# Designing a nanobody against a phage tail assembly chaperone

The target is a tail assembly chaperone protein (TAC) from a phage of the bacterial family Thermoactinomycetaceae. Proteins of this kind help build phage tails. The sequence used here may be only one domain of it.

Target sequence: MANKQAGYVSIKLDKQRKFKYTFNALVELEDILGKGFGQMEGNFKMKDLRSIVWAGLIHESPDLTVEEAGDLIDQAESIEAVAKAATEAIEMTVGNKKK

The binder is a nanobody, a single antibody domain that makes most of its contacts through three loops, CDR1, CDR2 and CDR3. Residues in both proteins are numbered straight along the chain, not by an antibody scheme.

Starting nanobody: QVQLVESGGGLVQAGGSLRLSCAASGRTSGILYMGWFRQAPGKERDIVAAISLTGVKTYYADSVKGRFTISRDNAKNTVYLQMNSLKPEDTAVYYCNAQSIDILGFEFRNSWGQGTQVTVSS

Folding the sequences together gives this model.
Amino acid sequence: MANKQAGYVSIKLDKQRKFKYTFNALVELEDILGKGFGQMEGNFKMKDLRSIVWAGLIHESPDLTVEEAGDLIDQAESIEAVAKAATEAIEMTVGNKKK
Amino acid sequence: QVQLVESGGGLVQAGGSLRLSCAASGRTSGILYMGWFRQAPGKERDIVAAISLTGVKTYYADSVKGRFTISRDNAKNTVYLQMNSLKPEDTAVYYCNAQSIDILGFEFRNSWGQGTQVTVSS
């Protein structure tokens, strides 16, 4: 469930957690996903999803590793639920949907 | 869909300068990188420069380092390529590129402009 005032989206993993993509989280994500400047295209892999999830969680779990974020995905109701929550959280930070 | 509109190309003498602009519109929330690629006749499309959403990361092809500068204005969803000390070898069609993530679709996506010609004469 999104909380627009607080800027996060709740997601059930091992427990209820909050996705939030701070500026620092975006920088970390760019470092991980941007290793191959030039071409990001096609289907992304599960390692990419765990990096996205990791970046959304580090605002309240700064010691979390990318591998541990992968373990948390295994505990979600579905990968689609995780993807939807992450999408909503990113849109809160950088999206054009402010109204 | 992301739409990209380039401007600033043209004809210039060697040693001259040009500034390319690319404005992004549409669904821009998933864009992680914007940049410039170029394609000379008979060649593959090659990366020239790229800049991340936050501006923290930049990339330049070795052939343009020190001569070209990429920058970004997020308020305008626009990237710029300042091209100095142009050489005949820089002659190409320059394409703006936006690299996006579609998490729900489980895809990385590329959006391309229609290109702008840069011609550097001797």

The site on the target is built mostly from helices. One carries Phe23, Val27, Glu30 and Asp31. A glycine-rich turn leads to Phe37 and Met40, and a loop follows with Glu41, Gly42, Asn43 and Phe44. Beyond it lie Asp48 and Ile52, and a late helix adds Ile79, Ala83, Lys84, Thr87, Glu88 and Glu91. The surface is therefore mixed, with greasy patches edged by acidic side chains.

In the starting pose, CDR2 sits over Glu30 and its neighbors, while CDR3 reaches across the loop to the late helix. The structures and rankings below are all computed, and only experiments could confirm them.

## Round 1: Ser52 to Thr, Tyr59 to Trp, Asp102 to Glu, Phe108 to Leu

These four edits, two in CDR2 and two in CDR3, were made together, and the result ranked worse than the starting design. The clearest change was at position 108. Phe108 had lain against the target's Met40, Glu41, Phe44 and Asp48, and Leu108 kept only a backbone hydrogen bond with Gly42. Losing the broad aromatic ring may have cost contact there. Thr52 still bonded to Glu30, Trp59 still met the target's Phe37, and Glu102 stayed loosely near Phe44, as Asp102 had. With four edits at once, the blame can't be assigned. The starting design remained the running best.

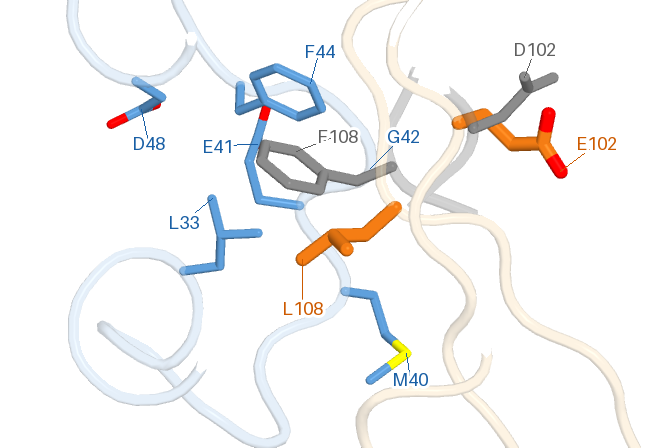
Phe108 to Leu and Asp102 to Glu near the target's Met40, Glu41, Phe44 and Asp48, with the old side chains in gray, the new ones in orange and the target's residues in blue. Here and below, any dashes link polar atoms that lie close in one sampled model; only those that persist from model to model count as bonds in the text.

## Round 2: Leu104 to His, Glu107 to Met

Both edits fall in CDR3, and together they came out far behind in the prediction. Leu104 had rested on Ala83, Lys84 and Thr87 of the late helix, while His104 found no steady contact. Met107 did settle against Gly42, where Glu107 had only hovered near the loop. A likely reason for the drop is that histidine, being more polar, gave up leucine's greasy contact, though the pair was never split. The starting design was kept.

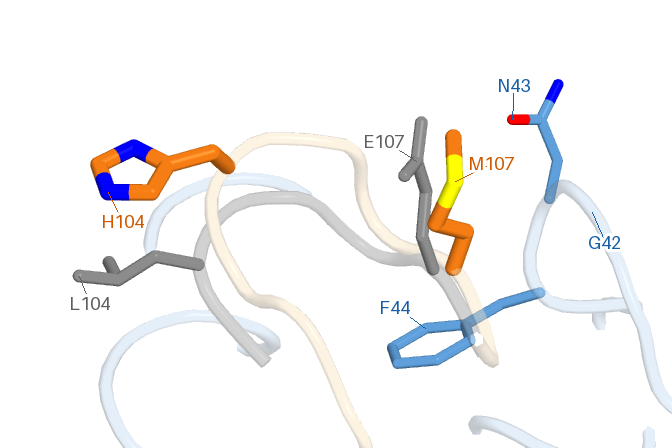
Leu104 to His and Glu107 to Met, with the old binder laid onto the new pose, beside the target's Gly42, Asn43 and Phe44.

## Round 3: Lys57 to Tyr, Gln99 to Arg

With one edit in CDR2 and one in CDR3, this design ranked better and became the running best. Lys57 had held a salt bridge with Asp31, which Tyr57 gave up for broader contact with Val27, Glu30 and Asp31. Gln99 had used its side chain to bond to the backbone of Gly38. Arg99 instead formed a salt bridge with Glu41 and kept its contact with Met40. Arginine's positive charge plausibly suits the acidic Glu41, but the two edits share the credit.

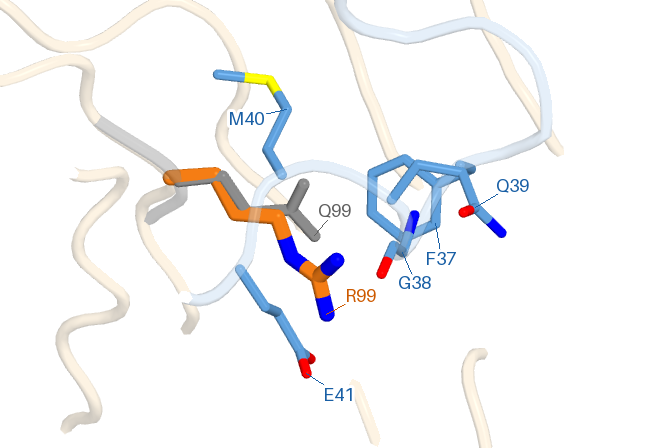
Gln99 to Arg beside the target's Gly38, Met40 and Glu41.

## Round 4: Tyr57 to Ser, Arg99 to Gln, Phe106 to Gly, Glu107 to Ser

This set undid one recent change, replaced the other with serine and altered two more CDR3 positions. It ranked worse than the running best. Ser57 lost all steady contact with the helix at Val27, Glu30 and Asp31. Gln99 went back to the backbone of Gly38 and gave up the salt bridge with Glu41. Gly106 kept its backbone bond with Phe44 but lost the side-chain contacts with Phe44, Met46, Ile79 and Ala83. Three of the four edits removed bulk or charge that had been in use, which probably explains the result as a group. The round 3 design stayed in place.

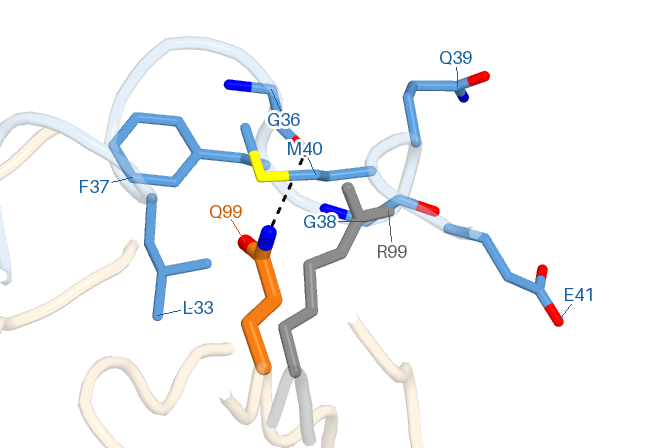
Arg99 to Gln beside the target's Phe37, Gly38, Met40 and Glu41.

## Round 5: Ala50 to Met, Ser52 to Asn, Phe108 to Asn

Two CDR2 edits and one in CDR3 left this design far behind in the prediction. The model no longer placed the binder with confidence, so there are no new contacts to interpret. Before the change, Ala50 sat against the target's Phe37, Ser52 bonded to Glu30, and Phe108 covered Met40, Phe44 and Asp48. Swapping an aromatic ring for a small polar side chain at 108 may have hurt, but any of the three could be responsible. The running best did not change.

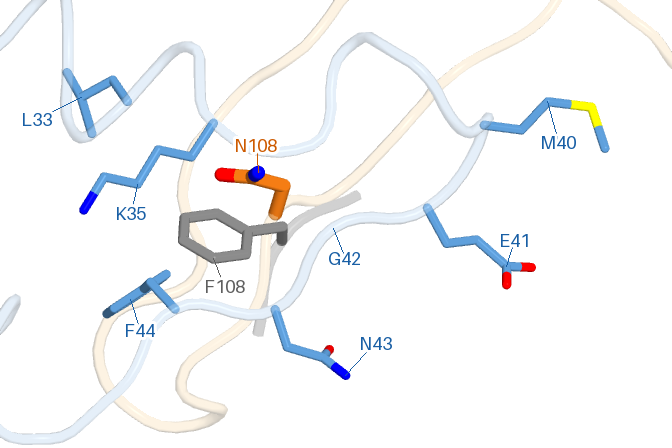
Phe108 to Asn near the target's Met40, Gly42, Asn43 and Phe44.

## Round 6: Val56 to Ala, Ile101 to Leu

One edit trimmed CDR2 and the other reshaped a greasy side chain in CDR3. The pair ranked worse. Ala56 still touched Val27 but no longer reached Phe23, as expected of a smaller side chain. Leu101 actually gained contact, meeting Leu33, Phe44 and Ile52 where Ile101 had made only loose approaches. Elsewhere, Phe106 lost Ile79 and Phe108 lost Asp48. The contacts point both ways, so they don't settle which edit did the harm. The round 3 design carried on.

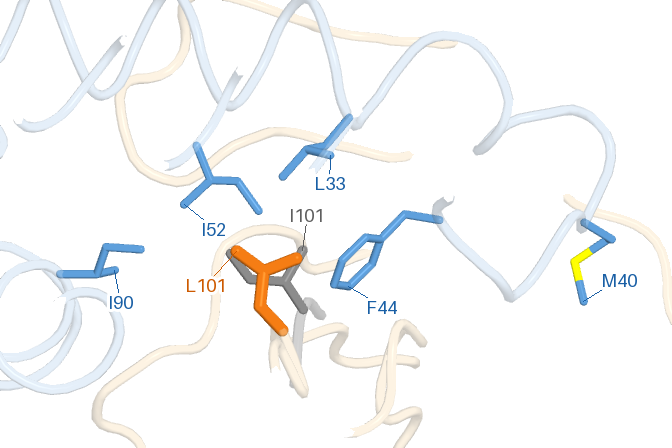
Ile101 to Leu among the target's Leu33, Phe44 and Ile52.

## Round 7: Arg27 to Tyr, Leu53 to Ala, Tyr59 to Asp

With one edit in CDR1 and two in CDR2, this design came out ahead and became the running best. Arg27 had only been close to Thr87 and Glu91, whereas Tyr27 bonded to Glu91 and lay against it. Ala53 kept the hydrogen bond that residue 53 makes to Glu30 through its own backbone, so the leucine side chain was not needed for it. Tyr59 had no steady contact, while Asp59 touched Gly36 and Phe37 and bonded through its side chain to the backbone of Phe37. New polar contacts at 27 and 59 may account for the gain, though Tyr33 lost its contacts with Glu30 along the way.

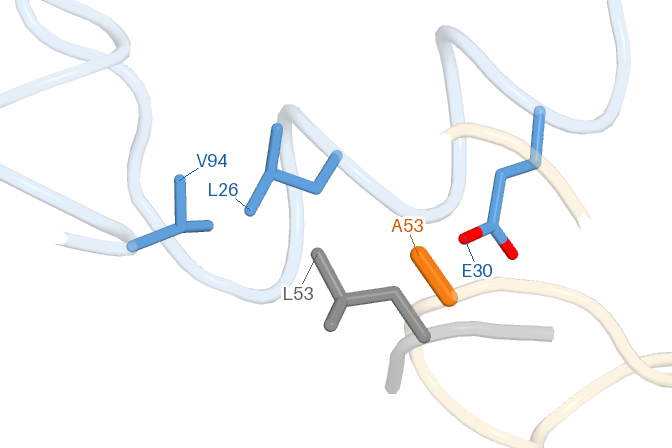
Leu53 to Ala near the target's Leu26, Glu30 and Val94.

## Round 8: Leu32 to Ile, Met34 to Thr, Phe108 to Tyr

Two CDR1 edits joined one in CDR3, and the design ranked much worse. Once again the predicted pose was too uncertain to read. In the running best, Leu32 touched Leu33 of the target, Met34 came only loosely near Met40, and Phe108 lay against Asn43, Phe44 and Asp48. All three changes look modest on paper, and the contacts don't explain so large a fall. The round 7 design held its place.

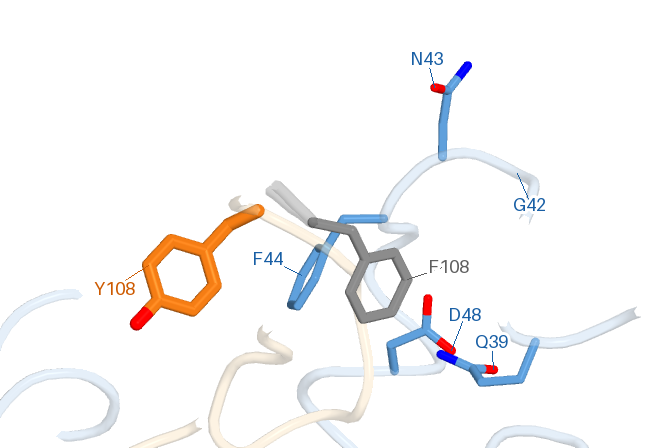
Phe108 to Tyr, with the variant laid onto the earlier design's pose, near the target's Asn43, Phe44 and Asp48.

## Round 9: Asp59 to Tyr, Glu107 to Ser

This pair restored the original tyrosine at 59 and shortened a CDR3 side chain, and it came out behind. Tyr59 kept its contact with the target's Phe37 but lost Gly36 and the bond to the backbone of Phe37. Ser107 stayed loosely near the loop, much as Glu107 had. Several CDR3 contacts also thinned, including Arg99 with Met40 and Phe106 with Ala83. The lost hydrogen bond at 59 is a reasonable suspect. Asp59 and Glu107 both stayed.

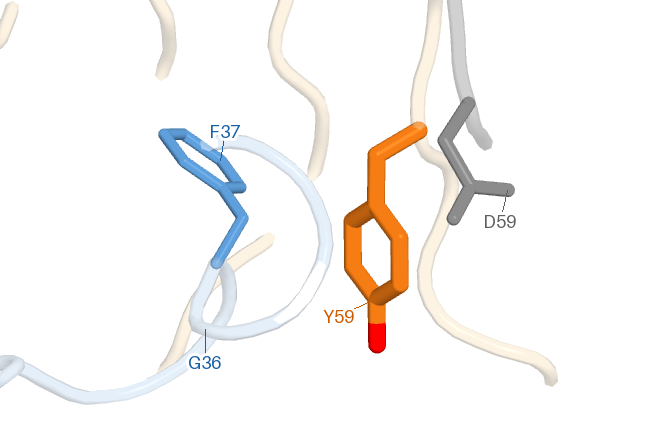
Asp59 to Tyr beside the target's Gly36 and Phe37.

## Round 10: Met34 to Thr, Glu107 to Ser

One edit in CDR1 and one in CDR3 left the ranking about level, so the round 7 design was kept. Neither position had a firm contact before or after: residue 34 stayed loosely near Met40, and residue 107 near Phe44. Side chains that do little at the interface can probably be swapped at little cost. The result also makes Ser107 a less likely culprit in round 9 and shifts suspicion toward Tyr59, though offsetting effects can't be excluded.

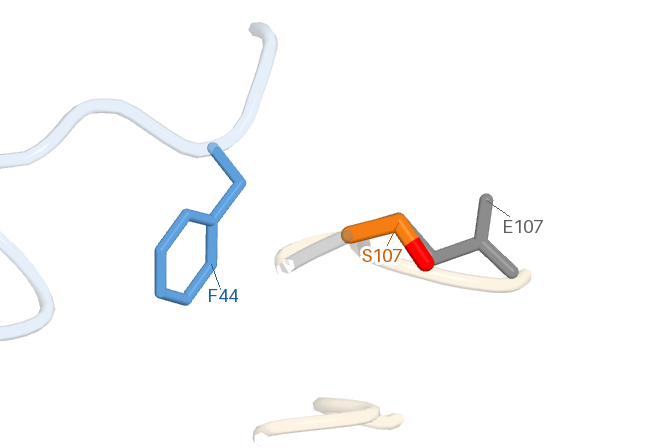
Glu107 to Ser near the target's Phe44.

## Round 11: Leu32 to Tyr, Arg99 to Pro, Ile101 to Ser

One CDR1 edit and two neighboring CDR3 edits put this design far behind, with no reliable pose to examine. Much was at stake in CDR3. Arg99 had been bonding through its side chain to the backbone of Gln39, Met40, Glu41 and Gly42, and Ile101 had been nestled against Phe44 and Ile52. Proline has no charge and no side-chain hydrogen bonds to offer, which may be part of the reason. The edits can't be separated, and the running best was unchanged.

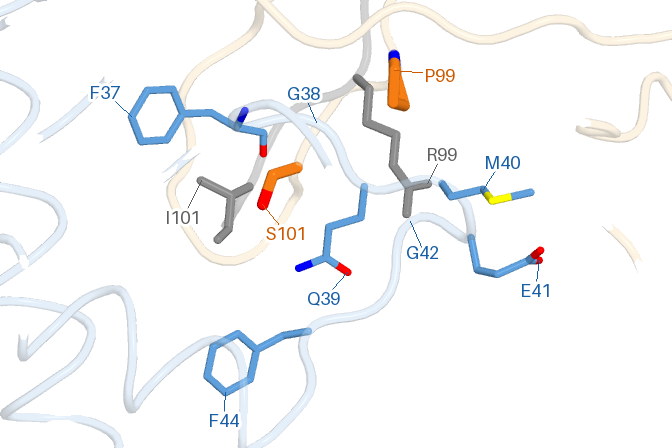
Arg99 to Pro and Ile101 to Ser near the target's Gln39, Met40, Glu41, Gly42 and Phe44.

## Round 12: Tyr57 to Gly, Asn97 to Asp, Leu104 to Phe

This set, with one edit in CDR2 and two in CDR3, also ranked far worse, and its pose was equally unclear. Tyr57 had covered Val27, Glu30, Asp31 and Lys35, a job glycine can't do without a side chain. Leu104 had rested on Ala83 and Lys84, and Asn97 had only been near Met40. The loss at 57 is the easiest to understand, but the larger ring at 104 may have mattered too. The round 7 design remained the one to beat.

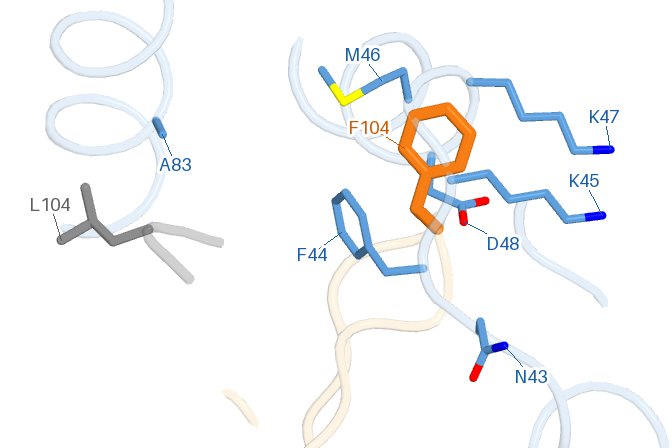
Leu104 to Phe, with the variant laid onto the earlier design's pose, near the target's Phe44, Asp48 and Ala83.

## Round 13: Thr28 to His, Tyr57 to Trp, Arg99 to Val, Phe106 to Tyr

Spread over all three loops, these edits ranked much worse, this time with a readable pose. His28 gained contact with Gly95 and Asn96. Trp57 shifted to Gly34 and Phe37, abandoning Val27, Glu30, Asp31 and Lys35. Val99 touched Phe37 and Met40 but lost every hydrogen bond Arg99 had made. Tyr106 kept its contacts with Phe44, Ile79 and Ala83. The missing polar and charged reach at 99 is a likely contributor, alongside the displaced ring at 57. The running best stood.

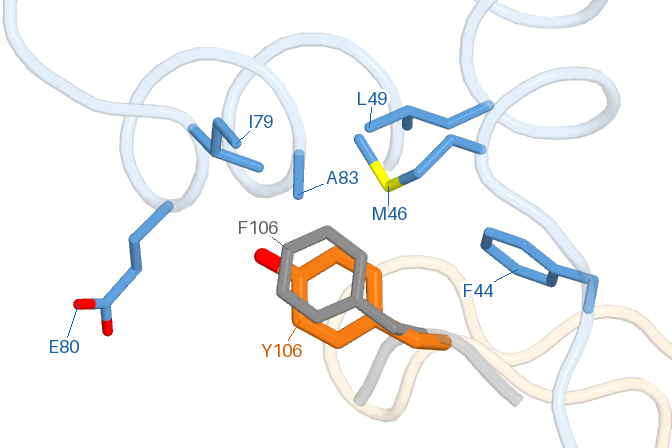
Phe106 to Tyr among the target's Phe44, Ile79 and Ala83.

## Round 14: Leu32 to Ile, Phe108 to Tyr

This was round 8 without the change at 34, and it too came out far behind, again without a trustworthy pose. Thr34 was therefore not needed for the earlier fall. Leu32 had touched the target's Leu33, and Phe108 had covered Asn43, Phe44 and Asp48. Nothing in those contacts shows why such similar side chains should fare so badly here. The round 7 design was retained.

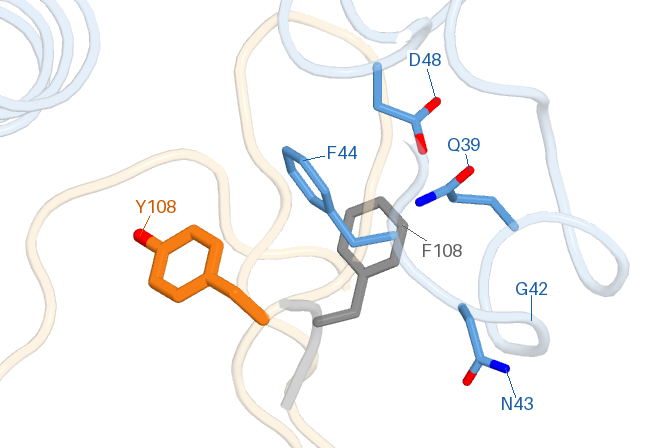
Phe108 to Tyr, with Leu32 to Ile also in the variant, laid onto the earlier design's pose near the target's Asn43, Phe44 and Asp48.

## Round 15: Leu32 to Ile, Leu104 to Arg, Glu107 to Ser, Phe108 to Tyr

The previous pair returned with two further CDR3 edits, and this combination ranked better, becoming the running best. Arg104 lay along Lys84 and Thr87 and formed a salt bridge with Glu88. Tyr108 kept Asn43 and Phe44 and gained a hydrogen bond to Asp48. Ile32 moved from Leu33 to Gln39, and Ser107 stayed loosely near Phe44. Because Ile32 and Tyr108 had failed as a pair, the turnaround depended on Arg104, Ser107 or both. The new salt bridge makes Arg104 the likelier source, but no round tested it alone.

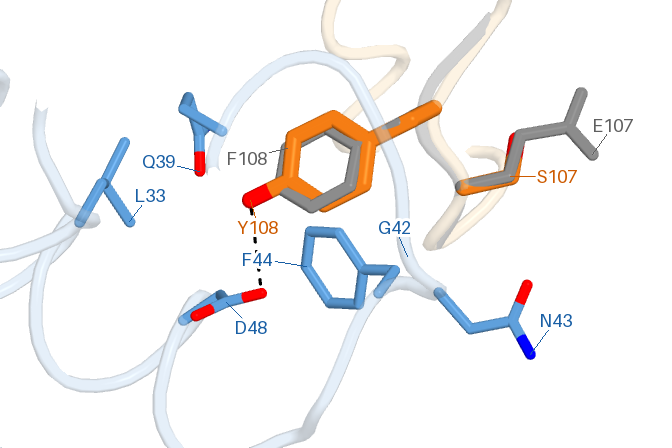
Phe108 to Tyr and Glu107 to Ser near the target's Asn43, Phe44 and Asp48.

## Round 16: Tyr57 to Asp, Arg99 to Leu, Ile101 to Tyr, Phe106 to Ile

One CDR2 edit and three in CDR3 dropped this design far down the ranking, and its pose could not be trusted. All four positions had been busy: Tyr57 over Val27, Glu30, Asp31 and Lys35, Arg99 on the loop backbone and Glu41, Ile101 on Phe44 and Ile52, and Phe106 on Phe44, Ile79 and Ala83. Charge offers one plausible reason, since Asp57 would put a negative group near Glu30 and Asp31 while Leu99 removes a positive one near Glu41. The round 15 design stayed.

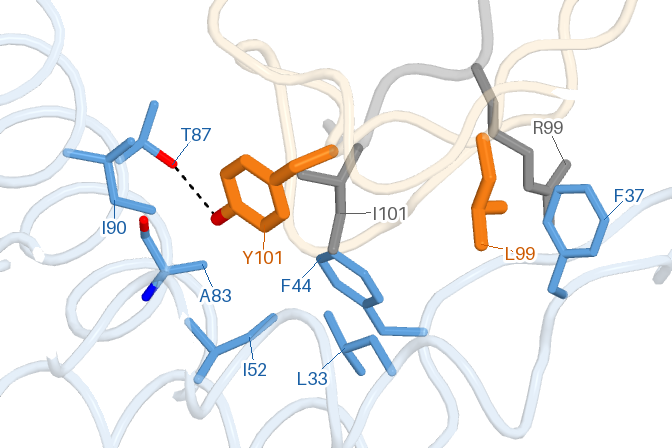
Arg99 to Leu and Ile101 to Tyr near the target's Phe37, Phe44 and Ile52.

## Round 17: Tyr27 to Met, Ser52 to Ala, Ile103 to Phe

With one edit in each loop, this design came out far behind. Met27 lost both the bond and the contact with Glu91. Ala52 still touched Glu30 but could no longer bond to it through its side chain. Phe103 gained contact, adding Ala86, Thr87 and Ile90 to Ile52 and Ala83. The two lost hydrogen bonds to acidic residues may have outweighed that extra greasy contact. The running best was not replaced.

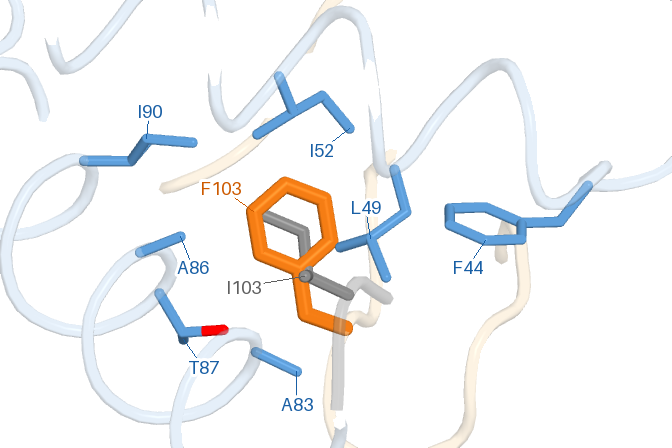
Ile103 to Phe among the target's Ile52, Ala83, Ala86, Thr87 and Ile90.

## The final design

The best design overall is the one from round 15, which ranked far better than the starting nanobody in the prediction.

Final nanobody: QVQLVESGGGLVQAGGSLRLSCAASGYTSGIIYMGWFRQAPGKERDIVAAISATGVYTDYADSVKGRFTISRDNAKNTVYLQMNSLKPEDTAVYYCNARSIDIRGFSYRNSWGQGTQVTVSS

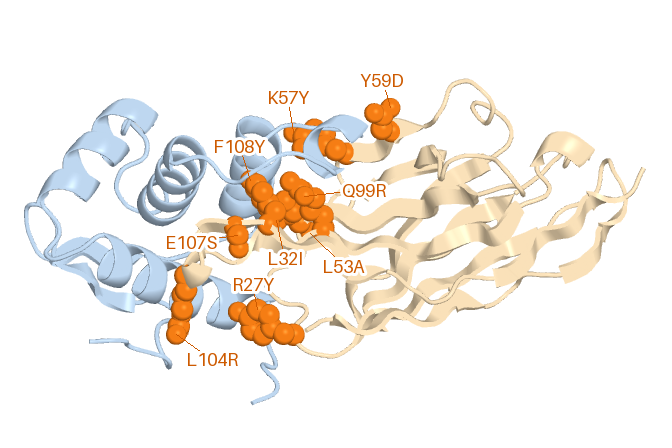
The whole final complex, with the target in pale blue, the binder in pale orange and the side chains that differ from the start as orange spheres.

## What this target wants from a binder

The predictions favor a binder that matches the target's acidic rim while keeping its greasy patches covered. At 99, arginine suits Glu41 and the nearby loop backbone; glutamine, proline, valine and leucine all appeared in losing sets. At 104, arginine can reach Glu88, and leucine served well before it, while histidine and phenylalanine came with large drops.

In CDR2, position 57 favors tyrosine over the helix at Val27, Glu30 and Asp31. Serine, glycine, tryptophan and aspartate there all accompanied losses. Ser52 is worth keeping for its bond to Glu30, and Asp59 for its bond to the backbone of Phe37. In CDR1, Tyr27 does a similar job at Glu91.

The greasy core of CDR3 is best left to Ile101, Ile103 and Phe106, which cover Phe44, Ile52, Ile79 and Ala83. Position 108 wants an aromatic ring, but tyrosine ranked well only alongside Arg104 and Ser107, so its value depends on its surroundings. Positions 34 and 107 look more forgiving.

The things to avoid are small or polar replacements where a ring or greasy side chain is covering the target, and the loss of positive charge near Glu41. Extra contact alone is a poor guide, as Leu101 and Phe103 showed. Most edits were tested in groups, so these preferences are leads, and single changes would be the way to firm them up.